The target was female-specific histamine-binding protein 1 from Rhipicephalus appendiculatus.

Target sequence: DKPVWADEAANGEHQDAWKHLQKLVEENYDLIKATYKNDPVWGNDFTCVGTAAQNLNEDEKNVEAWFMFMNNADTVYQHTFEKATPDKMYGYNKENAITYQTEDGQVLTDVLAFSDDNCYVIYALGPDGSGAGYELWATDYTDVPASCLEKFNEYAAGLPVRDVYTSDCLPE

Starting nanobody, numbered sequentially along its chain: EVQLVESGGGLVQPGGSLRLSCAASGFKLSGNVYIGWVRRAPGKGEELVARIYPKDGTTYYADSVKGRFTISADISKNTAYLQMNSLRVEDTAVYYCARFMSRVNDVSAVGIWGQGTLVTVSS

The two are predicted to dock like this:
């Protein structure tokens, strides 16, 4: 069944996927916390994950999403470009999710559980549509807005939580 | 619309100096963004020259320019600068202002390019 936060009347104003993708064009976001360790794109034990967007296409409603990350496979940062399109999940009338077409041909969906000016919370789905976990993203890892942190803690309650982007990710 | 407009290129003798400017619009340098310079010399590929994270002032320089070039940003003017001193003939290139989508020290991290400004170092 659908998550408790998947209530368009109650939460929809914080779940506009297209507006969210446009914000990614304006500045980078870093993955602050996650409830899972292994991702089909970012690999195992991923850390230092960041994202931004470019090449916004208003007519087709897509952007080119950019991800950088580290994992246990290499000593250098890796990156991918993925076509990101807003999508609808859980019977919403408006687009509350993002579908990514990855470089290796996968189609993955992230659901926007909550968003605010400088932060957002994602519910990541696996390739089979089962939930992988929650992600807390922000523009400033040293000053995460209380709104998103409180929602992340609420929605991820009972799940293991780890820090992903820390000061160890900064150059030098 | 996101744009980067650079200026300040020109002809200079070896040992001389130039200052490049890059005015950003459509995003703020006070945000979580990286801005810097990539150059393309005749017959050569692209080289990341310098990059700054204006929010905290952290910089990166290519080994070829360390000690001679200084990157800076003025958040209030939404503008980045590259002070190029002790110029050499091999610094001749088109210099592109760039917004980087990550801190990776490689041109693959560039998301947005300026139009470029030519720097020629010649006797």
């Amino acid at each position: 069944d659908k998550p408790v936060w998947a209530d368009e009347a109650a939460n929809g104003e914080h779940q506009d996927a297209w507006k969210h993708l446009q914000k990614l064009v304006e500045e980078n976001y870093d993955l602050i916390k996650a409830t899972y360790k292994n991702d089909p794109v970012w690999g195992n034990d991923f850390t230092c994950v960041g994202t931004a967007a470019q090449n916004l296409n208003e007519d087709e409603k897509n952007v080119e999403a950019w991800f950088m990350f580290m994992n246990n496979a290499d000593t250098v940062y890796q990156h991918t470009f993925e076509k990101a399109t807003p999508d609808k999940m859980y019977g919403y009338n408006k687009e509350n999710a993002i579908t990514y077409q990855t470089e290796d041909g996968q189609v993955l969906t992230d659901v926007l559980a909550f968003s605010d000016d400088n932060c957002y919370v994602i519910y990541a789905l696996g390739p089979d549509g089962s939930g992988a976990g929650y992600e807390l993203w922000a523009t400033d890892y040293t000053d995460v807005p209380a709104s998103c942190l409180e929602k992340f803690n609420e929605y991820a309650a009972g799940l293991p939580v780890r820090d992903v982007y820390t000061s160890d990710c900064l150059p030098e | 619309e996101v744009q980067l407009v650079e200026s300040g290129g020109g002809l200079v003798q070896p040992g001389g100096s130039l200052r490049l400017s890059c005015a950003a619009s459509g995003f703020k340098l006070s945000g979580n963004v990286y801005i810097g310079w990539v150059r393309r010399a005749p017959g050569k590929g692209e080289e990341l020259v310098a990059r700054i994270y204006p929010k905290d002032g952290t910089t990166y320089y290519a080994d070829s320019v360390k000690g001679r070039f200084t990157i800076s940003a003025d958040i209030s003017k939404n503008t980045a600068y590259l002070q190029m001193n002790s110029l050499r003939v091999e610094d001749t290139a088109v210099y592109y202002c760039a917004r980087f989508m990550s801190r990776v020290n490689d041109v693959s991290a560039v998301g947005i390019w300026g139009q470029g400004t030519l720097v020629t170092v010649s006797s």

All structures and all effects on binding were computed rather than measured.

## Round 1: G111Y

G111Y, in CDR3, was predicted to be tolerated, and the starting design remained the running best. Glycine had only grazed target Q54, whereas tyrosine lay against target A52, Q54 and W66 and hydrogen-bonded to N28. Binder R99 lost its own bond to N28, which may have offset the gain.

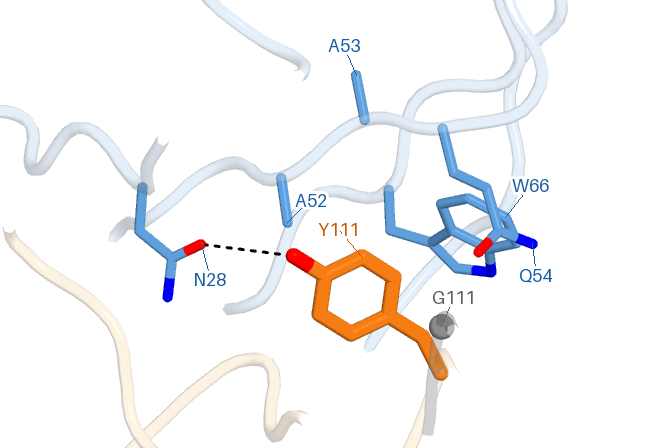
G111Y beside target N28, A52, Q54 and W66, with the old side chain gray, the new one orange and target residues blue. Throughout, dashed lines are the polar contacts of just the one model drawn; the discussion ignores those that don't recur across predictions.

## Round 2: M101D and S102N

The CDR3 edits M101D and S102N gave a poorer predicted binder. Methionine had rested on target A52, Q54 and W66, but aspartate kept only A52, while position 102 stayed against target M68. A charge on this largely nonpolar patch was a plausible cause, although neither edit was tested alone.

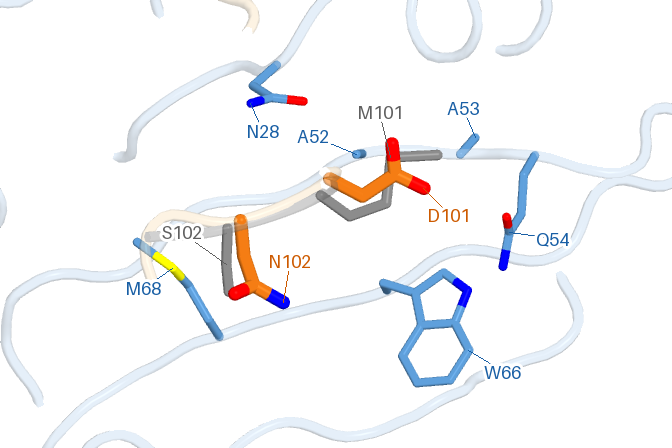
M101D and S102N with target A52, Q54, W66 and M68.

## Round 3: M101F, V104S and S108G

Together, M101F, V104S and S108G in CDR3 were predicted to be neutral and were not kept. Phenylalanine met target W66, M68 and H79, serine retained valine's contact with target Y77, and the glycine backbone bonded to H79. Position 101 thus appeared to accept another large hydrophobic residue.

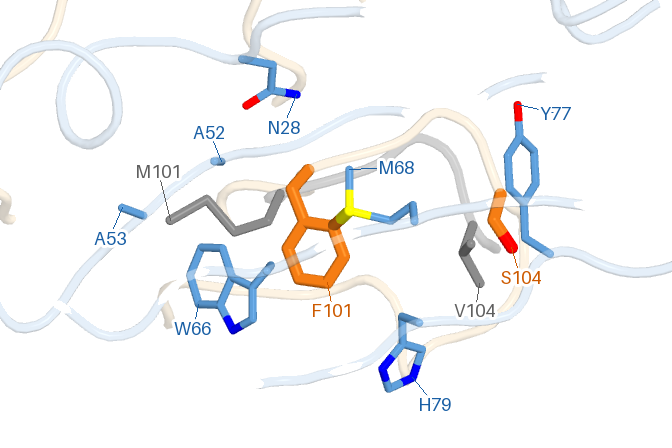
M101F and V104S with target W66, M68, Y77 and H79.

## Round 4: K55T and R103D

K55T in CDR2 with R103D in CDR3 was predicted to be severely damaging. Threonine gave up lysine's salt bridge to target D140. Arginine had hydrogen-bonded to target Y77, Y165 and the C169 backbone, whereas the short aspartate kept only the contacts with L170 and P171. Either loss could have contributed, as could making the binder more negative near an acidic surface.

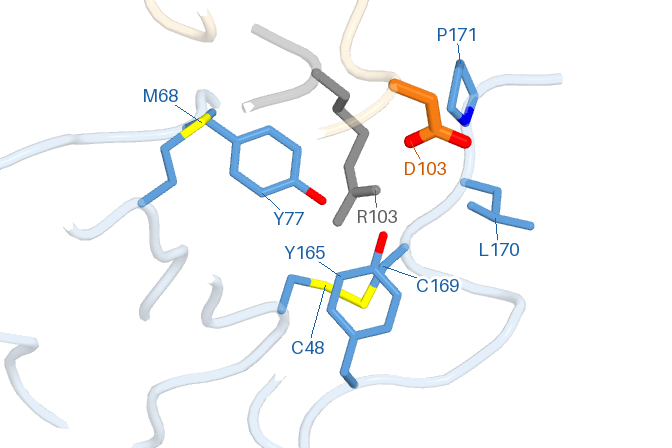
R103D with target Y77, Y165, C169, L170 and P171.

## Round 5: V104S and G111N

The CDR3 pair V104S and G111N left predicted binding about the same and was set aside. Serine again replaced valine against target Y77, and asparagine only skimmed target A52, A53 and Q54. Valine's hydrophobic branch seemed dispensable.

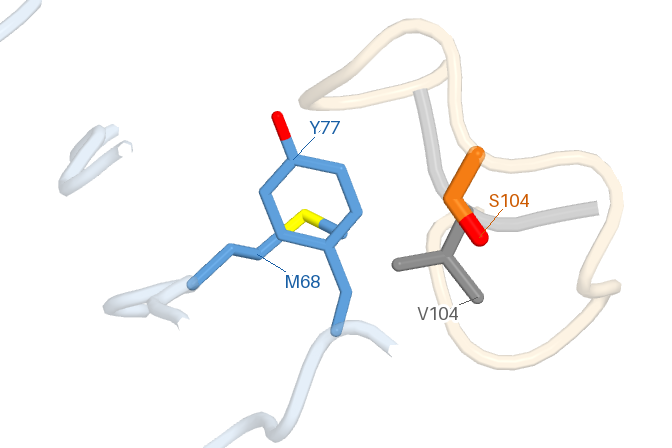
V104S with target M68 and Y77.

## Round 6: F100M and R103Y

F100M and R103Y, both in CDR3, were expected to hurt slightly. Methionine, like phenylalanine, scarcely reached target N28. Tyrosine preserved arginine's hydrogen bonds to target Y77 and the C169 backbone but lost Y165, which may explain the small decline.

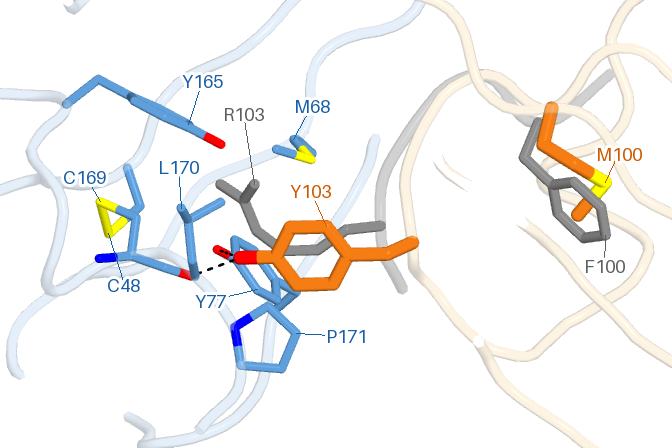
R103Y and F100M, with target Y77, Y165, C169 and P171.

## Round 7: R99N

R99N, at the base of CDR3, produced a far poorer predicted binder. Arginine had hydrogen-bonded to target N28 and the V25 backbone. The variant could not be placed reliably on the target, so its contacts were uncertain, but asparagine may have been too short to provide the same anchor.

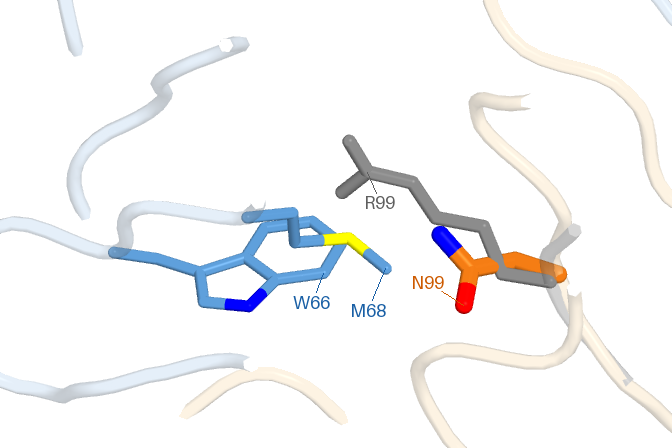
R99N with target W66 and M68, the old binder laid onto the new pose.

## Round 8: N32S, V33K and R99V

Combining N32S and V33K in CDR1 with R99V was expected to hurt greatly. Binder N32 had formed a hydrogen-bond network with target E27, N28, D30 and T139, and binder V33 had leaned on E27. No dependable binding mode emerged. Losing R99 might alone have sufficed, so the cost of the CDR1 edits was unresolved.

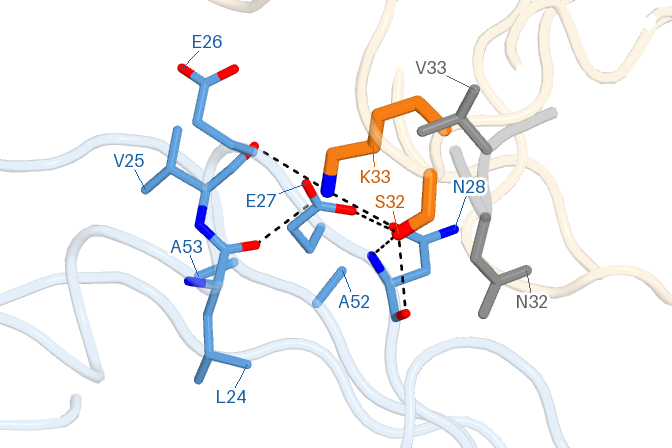
N32S and V33K with target V25, E26, E27 and N28.

## Round 9: G26Y, R99L and S102Y

G26Y in CDR1, with R99L and S102Y in CDR3, was predicted to be highly damaging. The nanobody adopted a different orientation. Its position 26 moved from the edge of target E26 to Q54, E64, W66 and F81, L99 met target M68, and position 102 lost M68. Leucine cannot make arginine's side-chain hydrogen bonds, again suggesting a lost anchor.

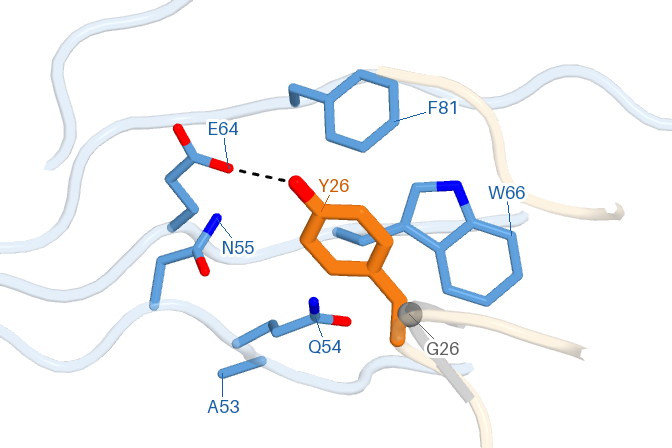
G26Y with target Q54, E64, W66 and F81, the old binder laid onto the new pose.

## Round 10: V33I, R103G and S108G

The variant carrying V33I, R103G and S108G was probably a poorer predicted binder. Isoleucine kept the contact with target E27, and position 108 remained peripheral. Glycine at 103 surrendered arginine's bonds to target Y77, Y165 and C169, a likely liability, although binder K55 also lost its salt bridge.

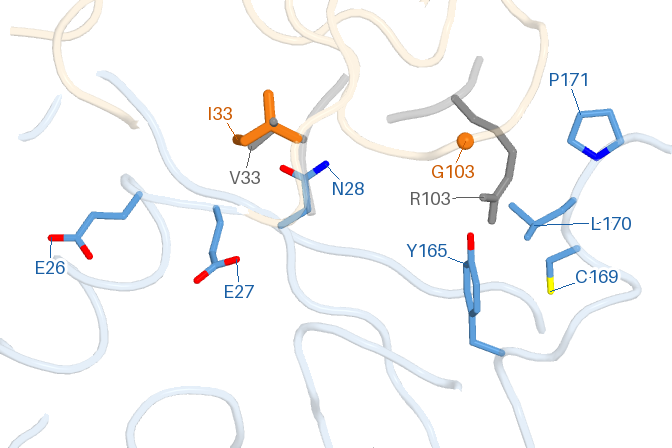
R103G and V33I with target E27, Y165, L170 and P171.

## Round 11: R103Y

On its own, R103Y was predicted to be damaging. Tyrosine bonded to target Y77 and touched M68 and P171, but lacked arginine's hold on Y165, C169 and L170. The milder result in round 6 suggested that F100M had partly compensated.

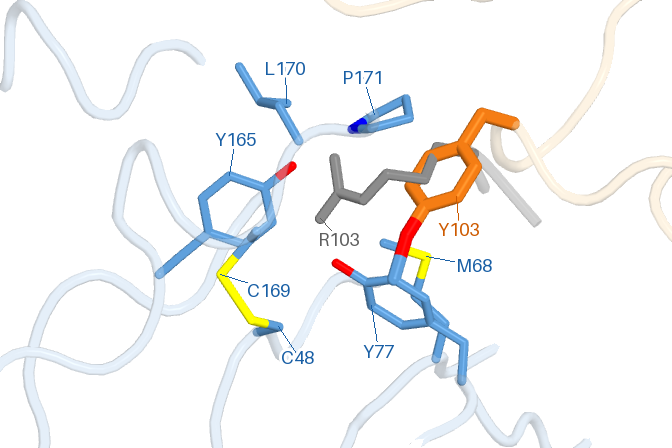
R103Y with target M68, Y77, Y165, C169 and P171.

## Round 12: G111F

G111F was expected to help slightly and gave the new running best. Where glycine had offered almost nothing, the ring covered target A52 and Q54, and the residue's backbone bonded to Q54. Unlike in round 1, binder R99 kept its bond to target N28, a possible reason for the small difference.

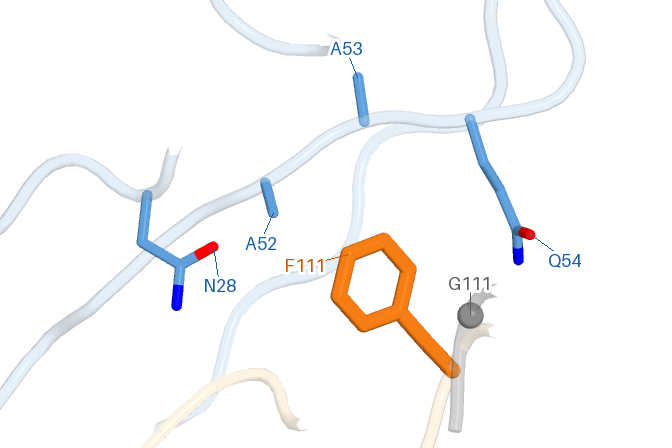
G111F with target N28, A52, A53 and Q54.

## Round 13: R103Y, A109M and F111Y

The CDR3 edits R103Y, A109M and F111Y were predicted to be advantageous, and all were carried forward. Binder Y103 retained target C169, L170 and P171 but lost Y77. Methionine at 109 exchanged alanine's contact with target M68 for Y77 and H79, and binder Y111 added target W66. Neither tyrosine had helped alone in the starting design, so the gain may have come from M109 or from the combination.

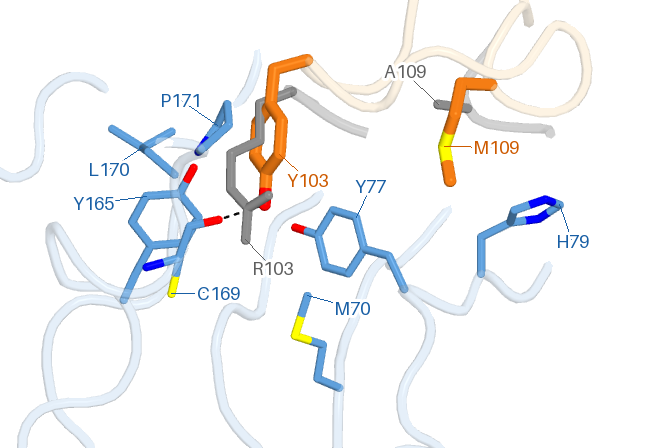
R103Y and A109M with target Y77, H79, C169, L170 and P171.

## Round 14: F100M and M109A

F100M with the reversion M109A yielded a better predicted binder, which became the running best. The backbone at 100 now bonded to target N28, alanine returned to target M68, and binder M101 gained target N28, G50 and T51.

Binder Y103 also sat differently in this design, lying among target C48, M68, Y77 and Y165 and hydrogen-bonding to D30 and the V49 and G50 backbone. Such a site suits a ring tipped with a hydroxyl. The edits may have let CDR3 settle there, although their contributions were not separated.

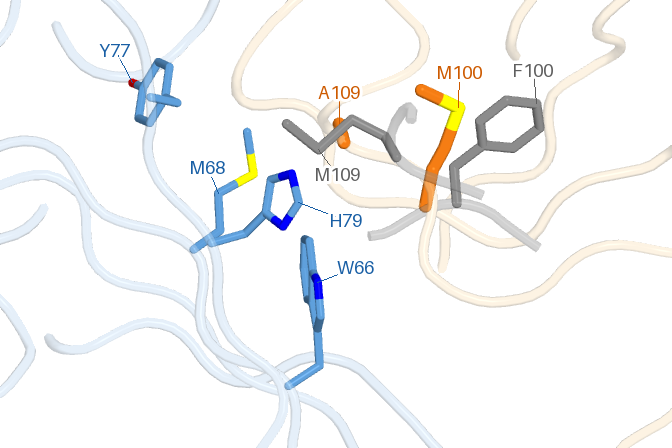
M109A and F100M with target W66, M68, Y77 and H79.

## Round 15: V33L, S102G and Y103W

V33L, S102G and Y103W were together expected to hurt. Leucine maintained the contact with target E27, and position 102 stayed marginal. Tryptophan occupied much of tyrosine's site and bonded to target Y165, but lost the bonds to D30, V49 and G50. The missing hydroxyl was a plausible cause, though the edit was not isolated.

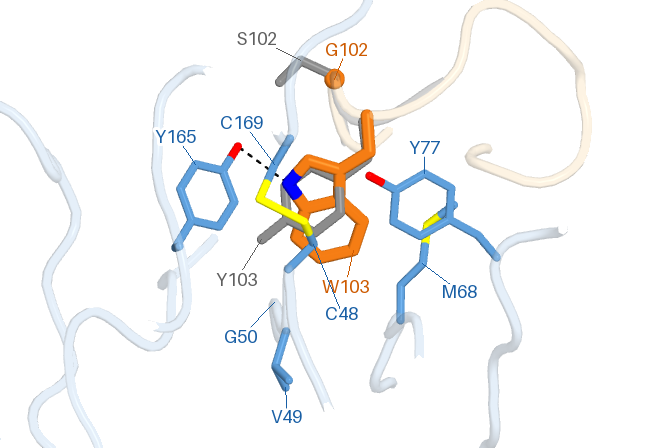
Y103W and S102G with target V49, G50, M68, Y77 and Y165.

## Final design

The overall best came from round 14. It carried F100M, R103Y and G111Y and was a far better predicted binder than the start, with a confidently modelled interface.

Final sequence: EVQLVESGGGLVQPGGSLRLSCAASGFKLSGNVYIGWVRRAPGKGEELVARIYPKDGTTYYADSVKGRFTISADISKNTAYLQMNSLRVEDTAVYYCARMMSYVNDVSAVYIWGQGTLVTVSS

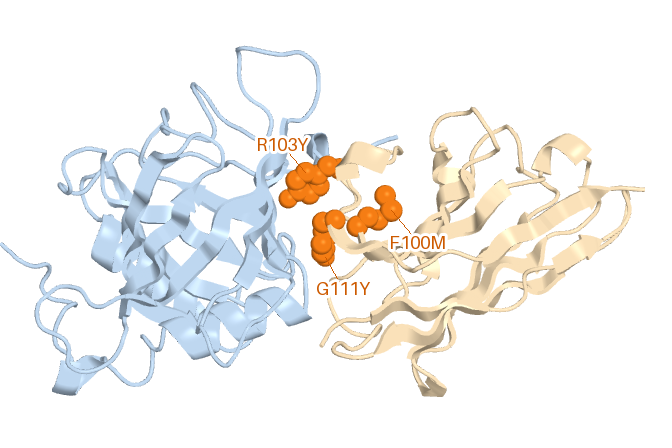
The final complex, with the target pale blue, the binder pale orange and side chains that differ from the start as orange spheres.

## What the predictions favored

The predictions favored an interface carried by CDR3 and supported by CDR1. Binder R99 bonded to the target V25 backbone, while binder F27, N32 and V33 lay along target E26 to N28. A large hydrophobic residue at 101 suited target W66 and M68, and an aromatic ring at 111 covered the surface around target A52. Position 103 favored a large hydrogen-bonding side chain: arginine in the starting loop, or tyrosine in a revised one, best accompanied by M100, A109 and Y111. Position 104 accepted serine as well as valine.

The clearest thing to avoid was replacing R99, since every variant lacking it was a far poorer predicted binder. The predictions also disfavored designs with aspartate at 101 or 103, tryptophan at 103 and probably glycine there, although each of these was seen only alongside other edits.